# Side-Chain Edits in a Minibinder Against a DUF1905 Protein

The surface covered by this binder ran from a glycine-rich loop, across strands bearing methionine, valine and isoleucine, to loops and helices rich in lysine and arginine. It belonged to a DUF1905 domain-containing protein from a Bacteroidota bacterium, and a 68-residue minibinder met it with its second and third helices.

Target sequence: MSQKKFKAKMINAGGGGMFLKVPYDVEKEYGKKNMIPVNVTFDGEPYRGSIVNMGDGPCLIILKAIREKIGKQEGDTVSITVEHDIAPRKVELPTEIKSLLNKNKSEKEYFNSIAFSHQKEYVKWITDAKREETKTARLEKMLMMLKEKKKNPTMK

Starting binder: DEAEKFLERFDKDMDKARGKPEEFQELLKKYNKEYVKDYADEADPSIMDRMQDKVEELDKEMERKAKQ

All structures and outcomes here were predicted rather than measured, and real binding may differ. Each round applied edits to the parent sequence, meaning the best binder up to that point, and was compared with it.

## Round 1

Q25E, N32F, E56D and D59E together scored above the parent sequence and were carried forward. On helix 2, Phe32 traded asparagine's hydrogen bonds for packing against target Asn34, Met35 and Val52, a largely nonpolar patch. Glu25 formed a salt bridge with target Lys33. On helix 3, the longer Glu59 reached target Lys32, while Asp56 retained the pairing with target Arg89. Better packing and charge matching may both have contributed.

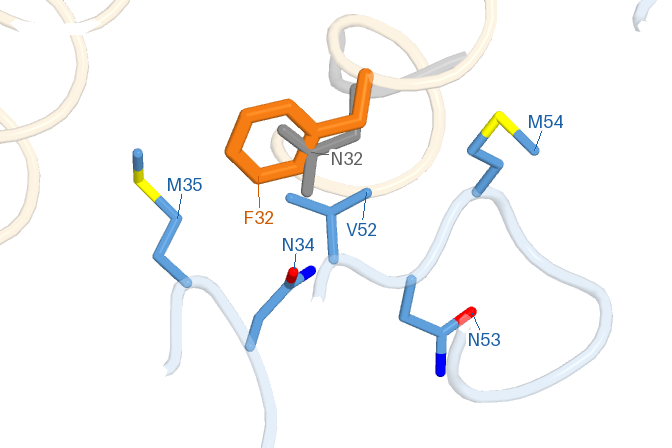
The N32F edit beside target Asn34, Met35 and Val52, with the old side chain gray, the new one orange and target residues blue. Only one of the repeated predictions is pictured each time, with dashes for its possible hydrogen bonds; the text counts only contacts that most of the models share.

## Round 2

With E25I and V36L, the design scored far below the parent sequence. Isoleucine could not keep the salt bridge to target Lys33. Leu36 added target Ala13, Gly17 and Phe19 to valine's partners, Met54 and Ile61, but neighboring binder residues lost contacts, suggesting that the extra bulk fitted poorly.

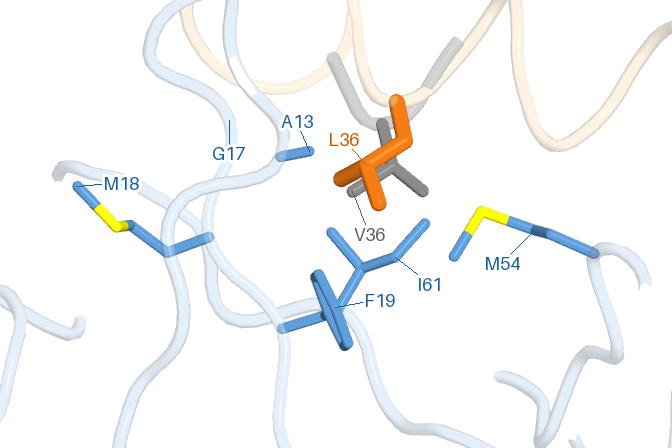
V36L among target Ala13, Phe19, Met54 and Ile61.

## Round 3

F32L and K37R lifted the design above the parent sequence, and both were kept. Leu32 still packed against target Met35 and Val52, and Arg37 extended along the target loop from Ala13 and Gly14 to Gly15. Binder Leu28 and Gln52 regained contacts with target Met35, and Gln52 its hydrogen bond to target Ser50. The smaller leucine may have let the helices settle.

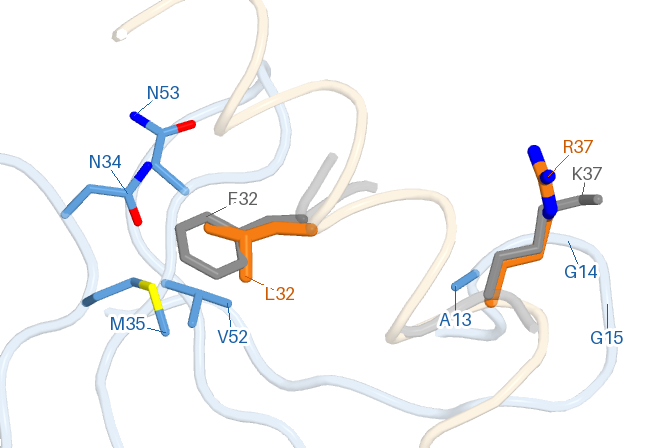
F32L and K37R with target Met35, Val52 and Ala13 to Gly15.

## Round 4

The combination K33Y, D49W, M51W and V55M fell far below the parent sequence. Tyr33 gained a hydrogen bond to the backbone of target Ala13, Trp49 lay against target Phe116, Ser117 and Lys120, and Trp51 and Met55 touched target Met35. However, binder Glu25 lost its salt bridge and Leu28 left target Met35, perhaps displaced by the added bulk.

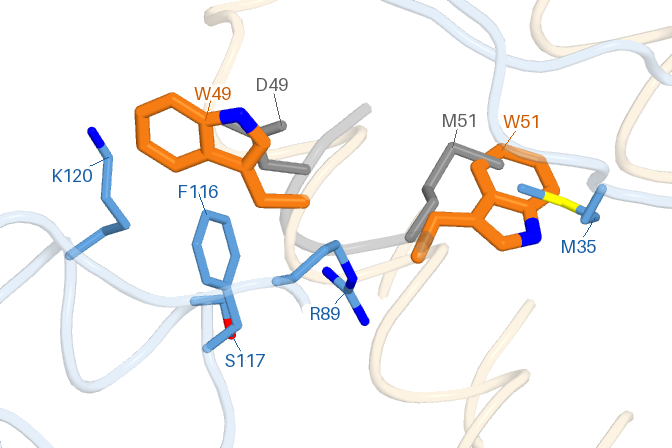
D49W and M51W near target Met35, Phe116, Ser117 and Lys120.

## Round 5

V36A, Y39I and M48P scored above the parent sequence and were adopted. Ala36 maintained valine's packing on target Met54 and Ile61, while neither Ile39 nor Pro48 made steady contact. Binder Arg37 gained a backbone hydrogen bond to target Gly16. A smaller residue at 36 plausibly allowed a closer approach, although the other edits could have mattered through the binder's own fold.

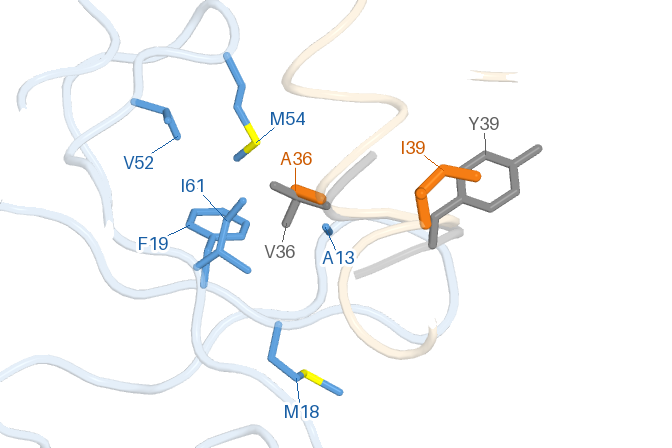
V36A and Y39I near target Phe19, Met54 and Ile61.

## Round 6

A36G, D41G and R50I left the design far below the parent sequence. Gly36 only grazed the target. Gly41 surrendered aspartate's salt bridge to target Arg67 and its hydrogen bond to the Lys64 backbone, and Ile50 could not pair with target Glu121 as arginine had. Glycine also tends to destabilize helices.

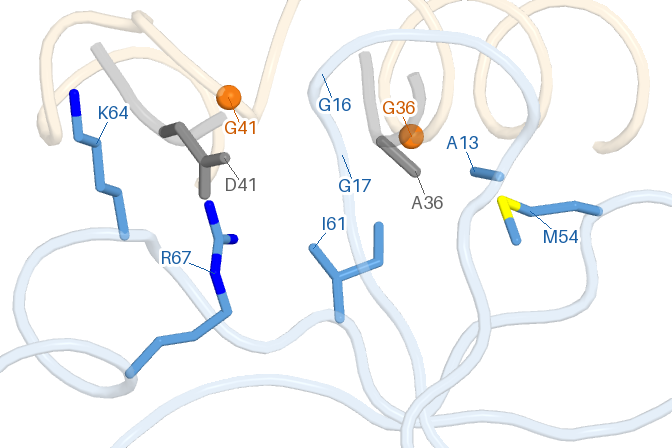
A36G and D41G facing target Met54, Ile61, Lys64 and Arg67.

## Round 7

A design carrying L32F, R37K, D41Y and R50Q scored far below the parent sequence. Phe32 added contact with target Asn34, but Lys37 lacked the backbone bond to target Gly17. Tyr41 left target Lys64 and Arg67 for Gly16, and Gln50 reduced the salt bridge with target Glu121 to a hydrogen bond. The lost charge pairs were a likely cost.

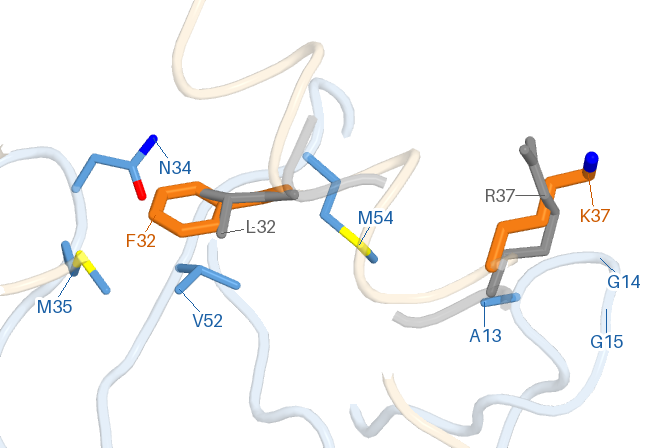
R37K and L32F beside target Ala13, Gly14, Met35 and Val52.

## Round 8

D41N, D56S and E59K also came out far below the parent sequence. Asn41, shaped like aspartate but neutral, offered target Arg67 only a hydrogen bond. Ser56 lost target Arg89, and Lys59 brought a positive charge where glutamate had paired with target Lys32. Each edit removed an acid facing a basic residue.

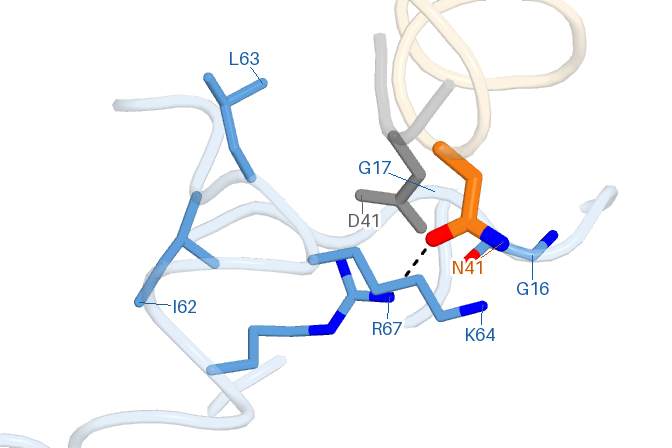
D41N beside target Gly16, Lys64 and Arg67.

## Round 9

The pair L32F and V55A scored below the parent sequence. Phe32 still touched target Met35 and Val52, and Ala55 still touched Met35, so these contacts explained little. Elsewhere, binder Arg50 lost target Ser117 and Glu121, and Gln52 lost its bond to the target Met35 backbone, hinting at a shift of helix 3.

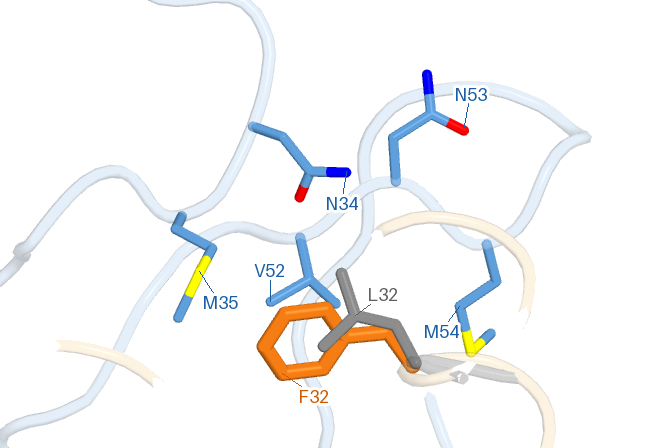
L32F against target Met35 and Val52.

## Round 10

E25D, D49E and D53Q scored about level with the parent sequence, which was retained. The shorter Asp25 scarcely reached target Lys33. Glu49 and Gln53 made no steady contact, giving up links to target Arg89, Ser117 and Lys120, while binder Asp56 switched from target Arg89 to Lys32. The contacts did not explain why so much loss was tolerated.

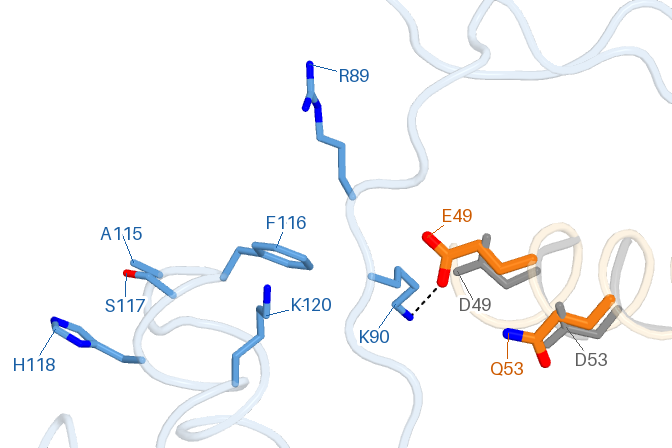
D53Q and D49E near target Arg89, Ser117 and Lys120.

## Round 11

After R37N, A40I, P48F and D49Y, the design stood far below the parent sequence. Asn37 hydrogen-bonded to the target's glycine loop, Ile40 packed on target Ile61 and Leu63, and Phe48 covered target Met35, Ser50 and Val52. Yet Tyr49 forfeited the salt bridges to target Arg89 and Lys120, and binder Gln52 lost its hydrogen bonds. The new packing apparently did not compensate.

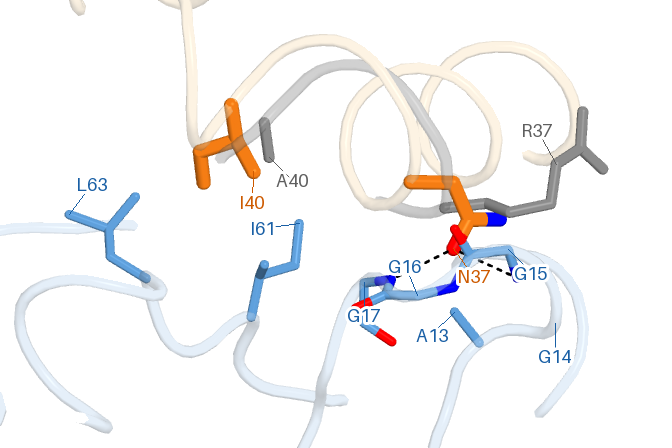
R37N and A40I with target Gly15 to Gly17, Ile61 and Leu63.

## Round 12

D41Q with D56W scored far below the parent sequence. Gln41 turned from target Lys64 and Arg67 toward Gly15 and Gly16, and binder Arg37 lost its backbone bonds to that loop. Trp56 found no partner in place of target Arg89. Asp41 may therefore have helped hold the end of helix 2 in position.

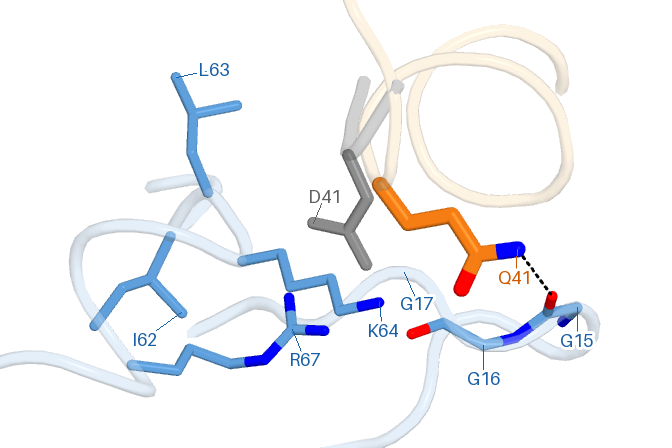
D41Q near target Gly15, Gly16, Lys64 and Arg67.

## Round 13

E42D, V55L and E59L dropped the design far below the parent sequence. Position 42 had hardly touched the target to begin with. Leu55 lost valine's contact with target Met35, and the nonpolar Leu59 could not pair with target Lys32. Binder Glu25, Leu32 and Gln52 also lost contacts along this stretch, suggesting a wider loosening.

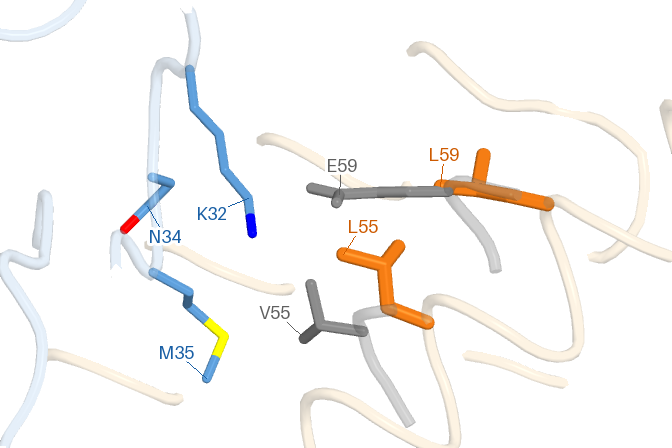
E59L and V55L opposite target Lys32, Asn34 and Met35.

## Round 14

Together, Y35G, D41N and D53A scored far below the parent sequence. Gly35 removed the ring that had rested on target Ile61, Asn41 merely brushed target Lys64 and Arg67, and Ala53 lost target Arg89 and Ser117. Since round 10 had tolerated losing the Asp53 contacts, the helix 2 edits were the likelier causes.

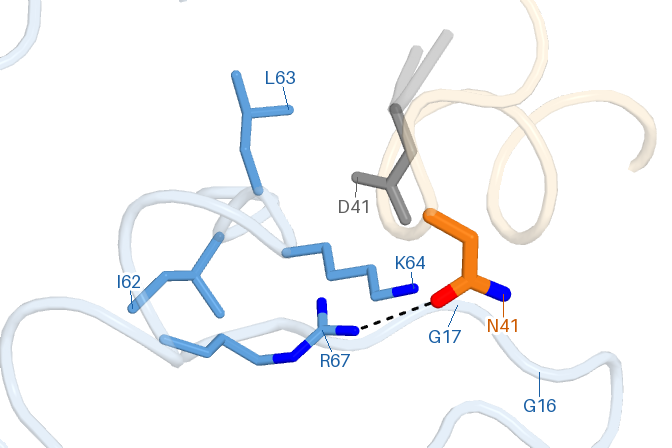
D41N near target Lys64 and Arg67.

## Round 15

K29T, K33N and R37Y placed the design far below the parent sequence. Thr29 kept target Met54 but not Asn53 or Gly55, and Asn33 added a hydrogen bond to the target Met54 backbone. Tyr37 lost target Ala13 and the backbone bond to Gly16, and binder Glu25 lost its salt bridge. The long, flexible originals may have followed these loops better.

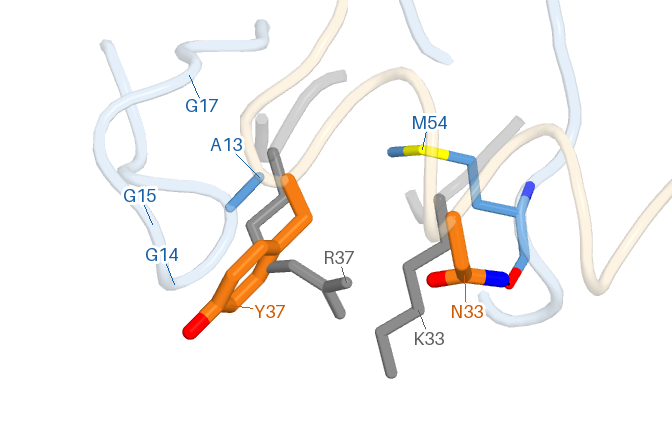
R37Y and K33N with target Gly14, Gly15, Gly17 and Met54.

## Round 16

The edits L32R, R50M and E59T scored far below the parent sequence. Arg32 left target Met35 and Val52 for Asn34 and Met54, consistent with a charge being unsuited to that patch. Met50 stayed against target Ser117 but could not pair with Glu121, and Thr59 lost target Lys32.

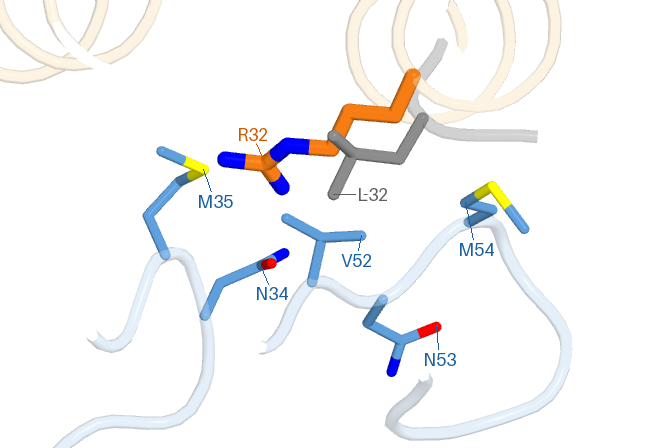
L32R among target Asn34, Met35, Val52 and Met54.

## Round 17

With L32A, K33N, D49T and V55I, the result was again far below the parent sequence. Ala32 reached target Val52 but no longer Met35, probably leaving the patch underfilled. Thr49 kept target Phe116 without the salt bridges to Arg89 and Lys120. Asn33 and Ile55 retained their predecessors' partners, target Met54 and Met35 respectively.

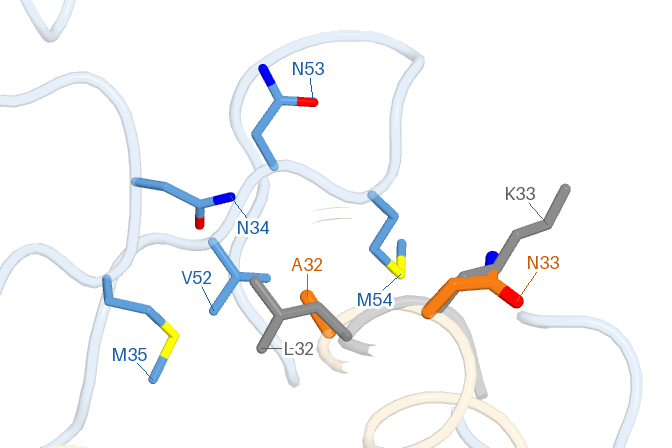
L32A and K33N beside target Met35, Val52 and Met54.

## Round 18

A36M and D49K scored below the parent sequence. Met36 reached target Phe19, but binder Arg37 lost its backbone bond to target Gly16, as might be expected if bulk held the helix away. Lys49 made no steady contact where aspartate had paired with target Arg89 and Lys120, and binder Arg50 lost target Glu121.

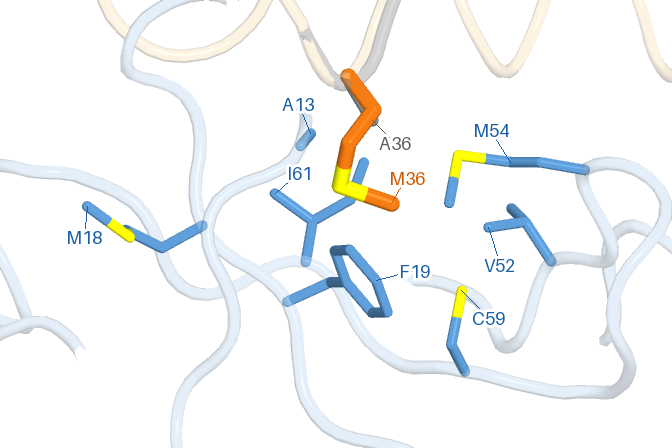
A36M among target Phe19, Met54 and Ile61.

## What the target wanted from a binder

The best design came from round 5 and combined the edits of rounds 1, 3 and 5. It scored far above the starting binder, and its interface was predicted with confidence.

Final binder: DEAEKFLERFDKDMDKARGKPEEFEELLKKYLKEYARDIADEADPSIPDRMQDKVDELEKEMERKAKQ

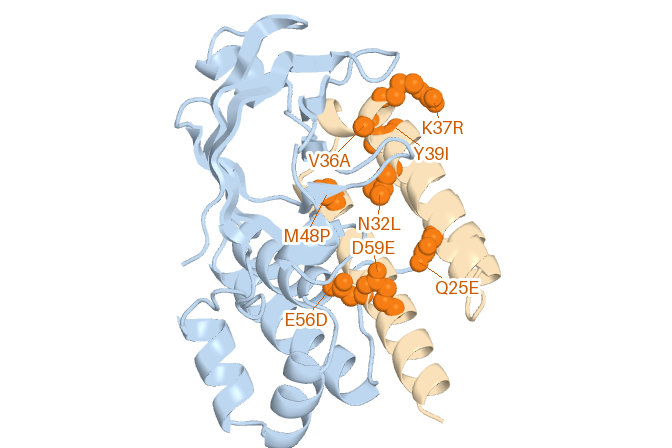
The final complex, with the target pale blue, the binder pale orange and side chains that differ from the start shown as orange spheres.

Because edits always came in groups, preferences at single positions remained inferences. At the center, the predictions favored nonpolar side chains of modest size: leucine at binder position 32 against target Met35 and Val52, alanine at 36 against target Met54 and Ile61, and valine at 55 against target Met35. Binder Leu28, Lys29, Lys33 and Tyr35 completed the packing, Arg37 followed the glycine loop, and Gln52 hydrogen-bonded to target Met35 and Ser50.

Around this center, the predictions favored complementary charges. Every design that replaced binder Asp41, the partner of target Lys64 and Arg67, scored far below its parent, as did every one that removed Glu59 from target Lys32 or Arg50 from target Glu121. Acids also suited binder position 25, opposite target Lys33, and positions 49 and 56, near target Arg89, although the exact contacts at these sites and at Asp53 appeared less critical.

The predictions argued against glycine in helix 2, large residues at 36, a charged or tiny residue at 32, and trading the peripheral acids for bulky or basic side chains, even where those made new contacts.